# Nanobody mutations against Clostridium RimM

The target is ribosome maturation factor RimM from Clostridium sp., possibly just one domain of it: MKLIYLGKITSTHGIKGELKIHSNFEYKIQAFRVGNHLTINNVDYTIKSYRRHKDFDMVTLNDYKDINEVQFLLKQKVYIKEEELNLENDEVLDEDLLNYKVIINNDIGFIKEVFFASLTNKVLRINIDNKEILVPYQKEFITNIDKLNQMIYIKVIDGMIL

The starting nanobody, numbered sequentially along its chain: DVQLVESGGGLVQPGGSLRLSCAASGDTFGITDMGWYRQAPGKQRELVATITDGGITVYADSVKGRFTISRDNAKNTVYLQMNSLRPEDTAVYYCNALKEITPERAEQYWGQGTLVTVSS

In silico complex, binder last:
Amino acid sequence: MKLIYLGKITSTHGIKGELKIHSNFEYKIQAFRVGNHLTINNVDYTIKSYRRHKDFDMVTLNDYKDINEVQFLLKQKVYIKEEELNLENDEVLDEDLLNYKVIINNDIGFIKEVFFASLTNKVLRINIDNKEILVPYQKEFITNIDKLNQMIYIKVIDGMIL
Amino acid sequence: DVQLVESGGGLVQPGGSLRLSCAASGDTFGITDMGWYRQAPGKQRELVATITDGGITVYADSVKGRFTISRDNAKNTVYLQMNSLRPEDTAVYYCNALKEITPERAEQYWGQGTLVTVSS
């Protein structure tokens, strides 16, 4: 069974068993959907509620209703089963993108790195024809994603070549 | 990959004891958690107990005070001491391990199971 890391439980919130998760995971709405299962210390827990609060993802699990029932979960890593993530056709995990071929005008390249140029600007570092280009991960440049064949189709414009 | 082999199952009278063992072999680097689940006929698989490589344990409420999980990290082996056994404990007991593959990915591995029957 394949698991995807979501973050860590940092603390409780209130007295009714709500847990604060610190997570840098990109697809939070898909991961923290009510009814999904979080795997913590190799044990599955059902998400009963979810909300964002500042920099935290807040959940309640199973039928826990008291802060004392959830203390054992503090400081633990949180995973989700990959099959529950249900990413859309245009949604690919950053680490999986490194396995994709890049198609630009019938030329084939590869993704060397996925990084953030700013808090909201994901950028692909691509090697093609012994050149390096930087492409913003946005619909304007990403024309198609073929998950089955692990191919990403990109429209290159002036100024992308380094 | 990781292979898990359970042993120690069998037939026991109510009130008796059994000790289950499960050894992990193969590519065992990165195993952080090991544990036991059980499945009775017609039921869903349920947690029995888990233990981390640091000794943090979780027990199902139904087994607290009767079952003890322990671990030998050097042997990649997890044990389940089952005392005061009841007919309701009758199930196939599965060993499980969680292995961290990368900082963003983990994998769960399951054994084939060992049958525990509690009957007079």

All structures and binding changes here are computed, and none has been confirmed by measurement.

## E107K

For E107K, the model expects binding to hold. The binder's E107, in CDR3, packs against target K2, whereas the lysine only grazes target M1. Since reversing the charge makes little difference, this contact probably contributes little. The starting design remains the baseline.

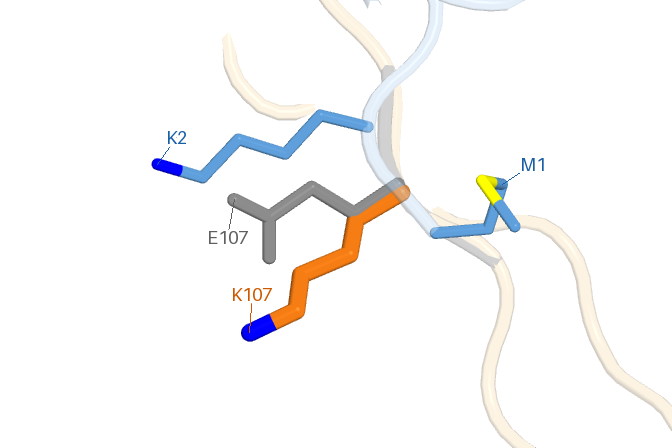
E107K near target M1 and K2, with the old side chain gray, the new one orange and target residues blue. Dashes in these pictures mark polar contacts in a single prediction; the text goes by what most predictions agree on, which may be fewer bonds.

## R105M

R105M is predicted to leave the binder about as sticky as before. In CDR3, R105 packs against target I4 and E95 and forms salt bridges with the acidic helical residues E82, E95 and D96. Methionine gives these up and rests on target K2, which binder E107 no longer touches. The contacts don't explain why losing so much costs so little. The baseline keeps R105.

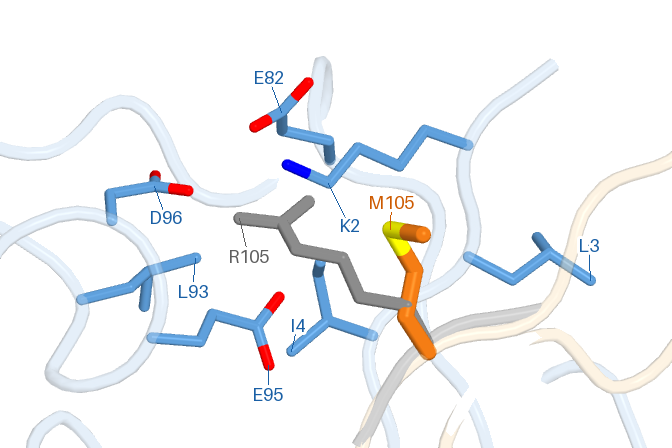
R105M with target K2, I4, E82, E95 and D96.

## E104R

E104R gets flagged for a possible gain in predicted affinity. The CDR3 glutamate pairs its backbone with target Y5 but puts a negative charge near target E95. Arginine keeps the pairing, forms a salt bridge with target E26, hydrogen-bonds to N24 and the Y5 backbone, and packs against I4, F25 and E95. Its own backbone also bonds to E95.

Elsewhere, binder Y37 gains contacts with target N41 and N42, while binder D33 loses its own. The likely benefit is a long, positive side chain replacing a repelled one in acidic surroundings. This becomes the baseline.

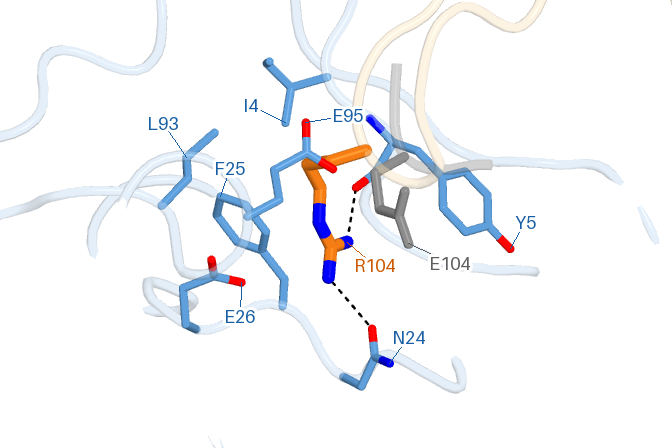
E104R among target I4, Y5, N24, F25, E26 and E95.

## R104N

Carrying R104N, the modelled complex appears less stable than the baseline. Asparagine retains the backbone pairing with target Y5 and hydrogen-bonds to E95, but loses the contacts with I4, N24, F25 and E26. Binder Y37 and D33 revert to their starting contacts. A short, neutral side chain seems unable to replace arginine's reach and charge, so R104 stays.

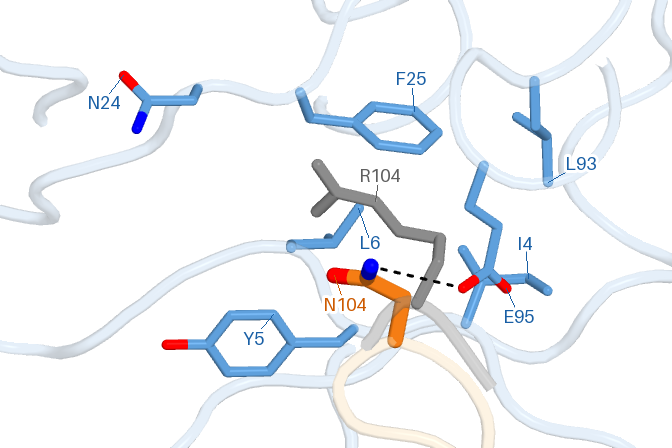
R104N with target Y5, N24, F25 and E95.

## R104Y

With R104Y, the model expects binding to fall. Tyrosine also keeps the Y5 backbone pairing and packs on target E95, but makes neither the E26 salt bridge nor the N24 hydrogen bond. Binder Y37 loses its bond to target N42. Bulk alone apparently falls short, which points to arginine's charged tip. The baseline is unchanged.

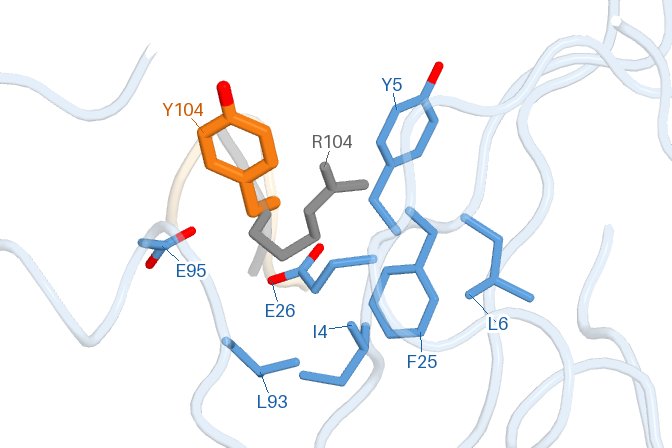
R104Y with target Y5, F25, E26 and E95.

## P103V

P103V makes the binder no more or less sticky in the prediction. Proline and valine at this CDR3 position both just brush target Y5 and E95. Some packing shifts elsewhere, but the side chain itself seems peripheral. P103 is kept.

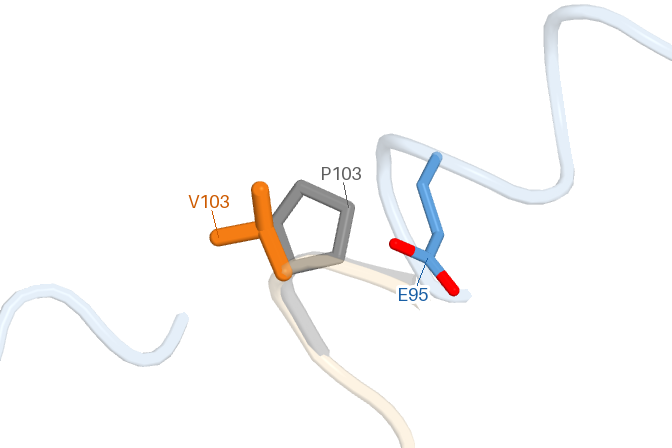
P103V beside target E95.

## I56S/E100K

The prediction flags I56S/E100K as a possible affinity gain. Position 56, in CDR2, has no lasting target contact with either residue. In CDR3, E100 loses its salt bridge with target K77, and the lysine finds no steady partner.

However, binder D33 now pairs with K77, and R104 gains a bond to the target's N24 backbone while losing its packing on I4. That rearrangement may help, but neither mutation is tested alone, so neither can take the credit. Both enter the baseline.

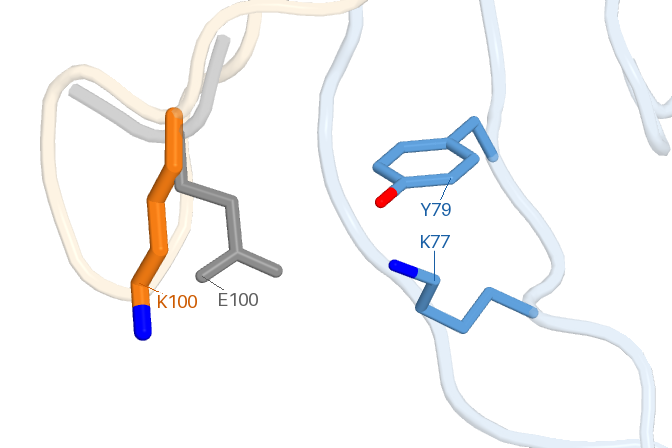
E100K near target K77 and Y79.

## R105Y

With R105Y in place, the computed complex looks less stable than the baseline. Tyrosine packs on target I4, L93 and D96 and hydrogen-bonds to D96, but the salt bridges to E82, E95 and D96 disappear. So does the bridge from binder D33 to target K77.

Lost charge can't be the whole explanation, because methionine is tolerated in the starting design. The rigid ring or the changed background may matter. R105 stays.

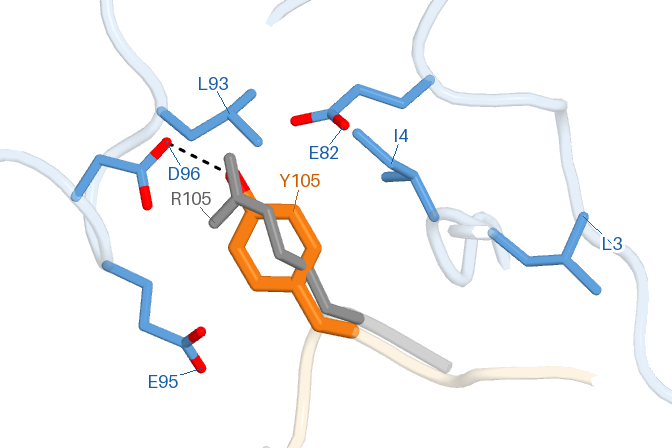
R105Y with target I4, E82, L93, E95 and D96.

## R105D

For R105D, the model expects binding to fall sharply. It cannot place this variant on the target reliably, so there are no new contacts to read. Aspartate would put a negative charge where arginine meets target E82, E95 and D96, making repulsion a plausible cause. The baseline stands.

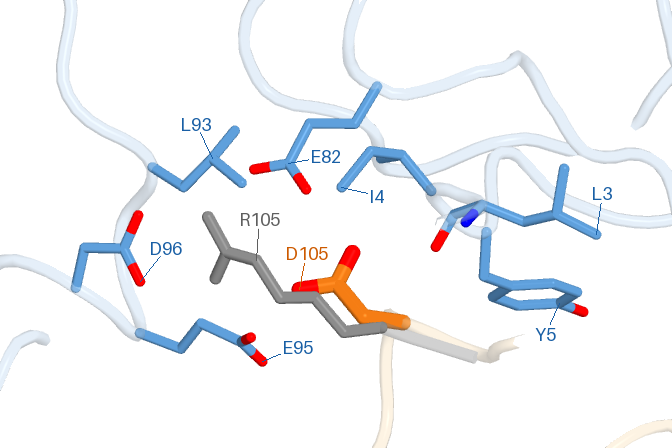
R105D laid onto the earlier design's pose, with target E82, E95 and D96.

## T50S/T102P

T50S/T102P is predicted to make the binder less sticky. T50, in CDR2, only skims target N41, and serine makes no steady contact. In CDR3, T102 hydrogen-bonds to target E95, a bond that proline cannot supply.

Binder R104 gains a salt bridge to E95 but loses hydrogen bonds to the Y5 and N24 backbones. Binder K100 comes near the like-charged target K77, and D33 loses its bridge there. Proline may reshape the loop, though the two mutations can't be separated. Neither is kept.

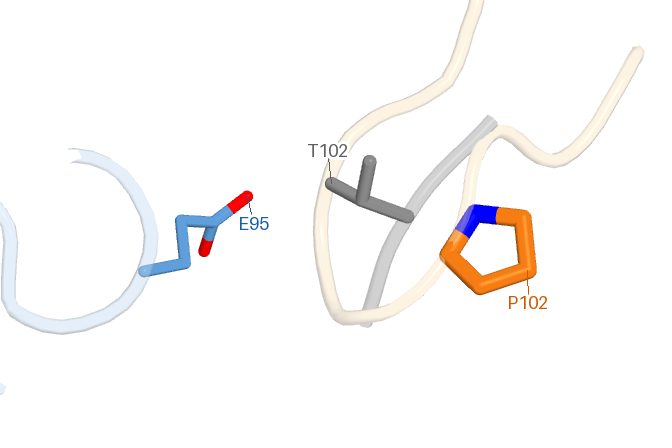
T102P beside target E95.

## N96R

N96R is flagged as probably making no difference to predicted affinity. N96, at the base of CDR3, packs on and hydrogen-bonds to target N42. Arginine keeps only the packing, and binder Y37 also loses its bond to N42. Those bonds seem dispensable here, but nothing is gained, so N96 stays.

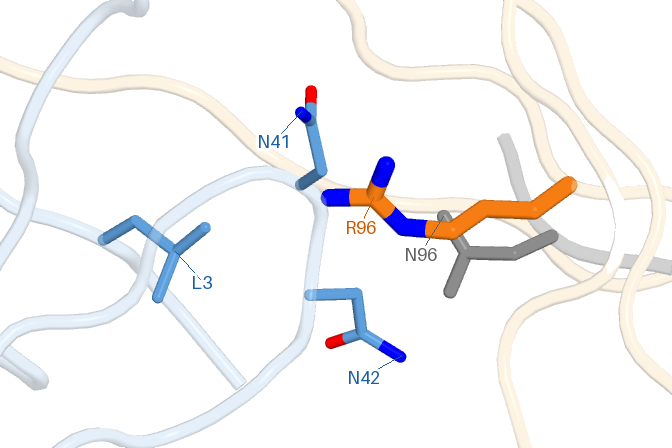
N96R with target L3, N41 and N42.

## P103I/R105N

Carrying P103I/R105N, the modelled complex appears far less stable than the baseline, and no reliable binding pose emerges. P103 scarcely contacts the target, whereas R105 packs on I4 and bridges to E82, E95 and D96. The results with P103V and R105D make the short asparagine the likelier culprit, but this design doesn't isolate it. Both mutations are dropped.

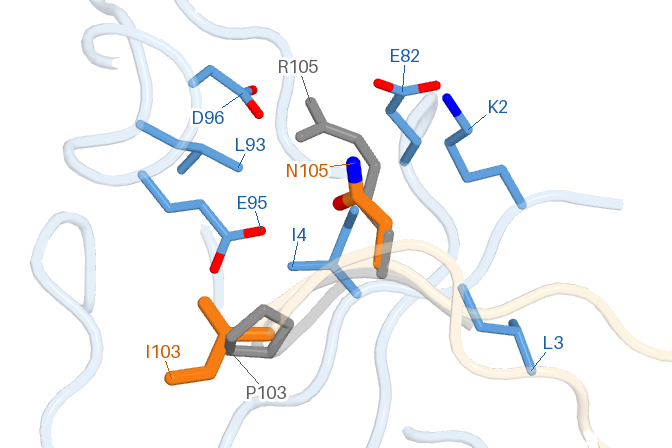
P103I/R105N with target I4, E82, E95 and D96.

## Q108V

For Q108V, the model expects binding to rise. Near the end of CDR3, Q108 pairs its backbone with target M1, packs on M1 and L3, and hydrogen-bonds to N42. Valine loses the N42 bond and keeps the rest.

No new contact explains the gain. Valine is nonpolar and favors extended backbones, so it may better suit this hydrophobic stretch of target strand. V108 joins the baseline.

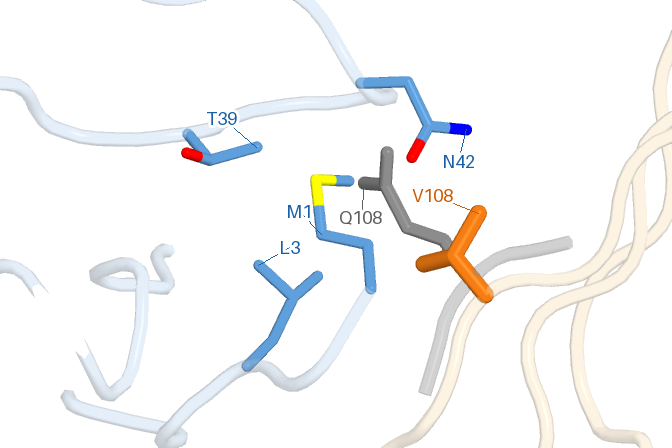
Q108V with target M1, L3 and N42.

## L98Y

L98Y leaves the binder's predicted stickiness about the same. L98, in CDR3, packs against target Y79. Tyrosine keeps that contact, adds packing on L3 and N42, and hydrogen-bonds to the N42 side chain and backbone. The cost of burying a hydroxyl might offset these additions. The baseline keeps leucine.

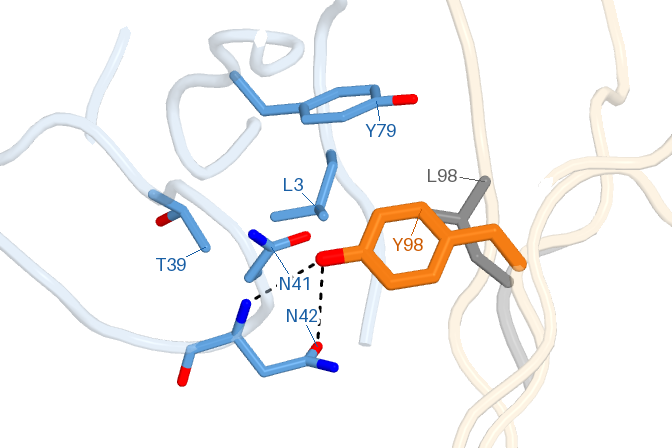
L98Y with target L3, N42 and Y79.

## D33G

D33G draws a flag for a possible loss of predicted affinity. Glycine removes the salt bridge from CDR1 to target K77 and makes no steady contact. Binder V108 gains packing on target N42, while Y37 loses its hydrogen bond there. The missing charge pair is the simplest explanation, though a more flexible loop could contribute. D33 stays.

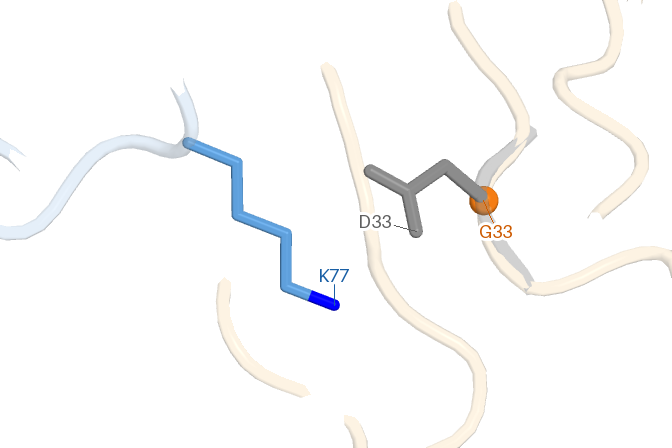
D33G near target K77.

## The final design

The best design carries I56S/E100K/E104R/Q108V and is predicted to bind far better than the starting nanobody, with a confidently modelled interface.

Its sequence is: DVQLVESGGGLVQPGGSLRLSCAASGDTFGITDMGWYRQAPGKQRELVATITDGGSTVYADSVKGRFTISRDNAKNTVYLQMNSLRPEDTAVYYCNALKKITPRRAEVYWGQGTLVTVSS

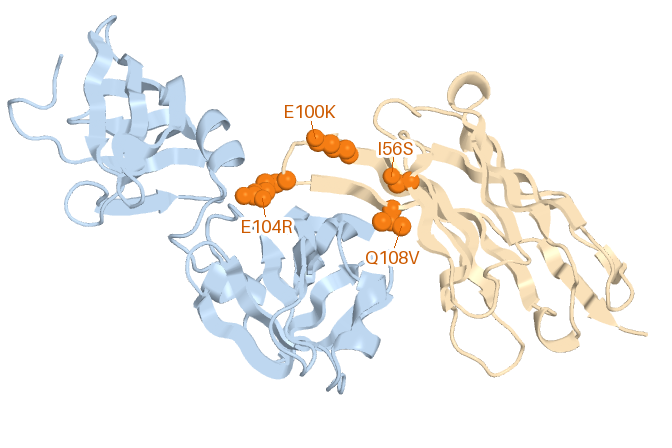
The final complex, with the target pale blue, the binder pale orange and side chains that differ from the start as orange spheres.

## What RimM wants from a binder

The predictions favor a CDR3 that runs along the target's first strand, with the backbones of binder R104, A106 and V108 pairing with target Y5, L3 and M1. At binder position 108, they prefer nonpolar valine to glutamine.

They also favor long, positive side chains facing the target's acidic residues. Arginine at 104 reaches target E26 and N24 and outperforms glutamate, asparagine and tyrosine. Arginine at 105 meets E82, E95 and D96. Methionine matches it in the starting design, but no tested replacement beats it.

Around this core, the modelled interface benefits from acidic binder D33 opposite target K77, and binder T102 hydrogen-bonds to E95. Binder Y37, N96 and W110 contact target N42, while L98 rests on Y79. Extra hydrogen bonds to N42 bring no clear predicted gain, and positions 96, 98, 103 and 107 each tolerate the single mutation tried.

The predictions argue most clearly against negative charge at 104 or 105, tyrosine at either position, and glycine at 33. Proline at 102 and asparagine at 105 also deserve caution, although each is tested only alongside another mutation.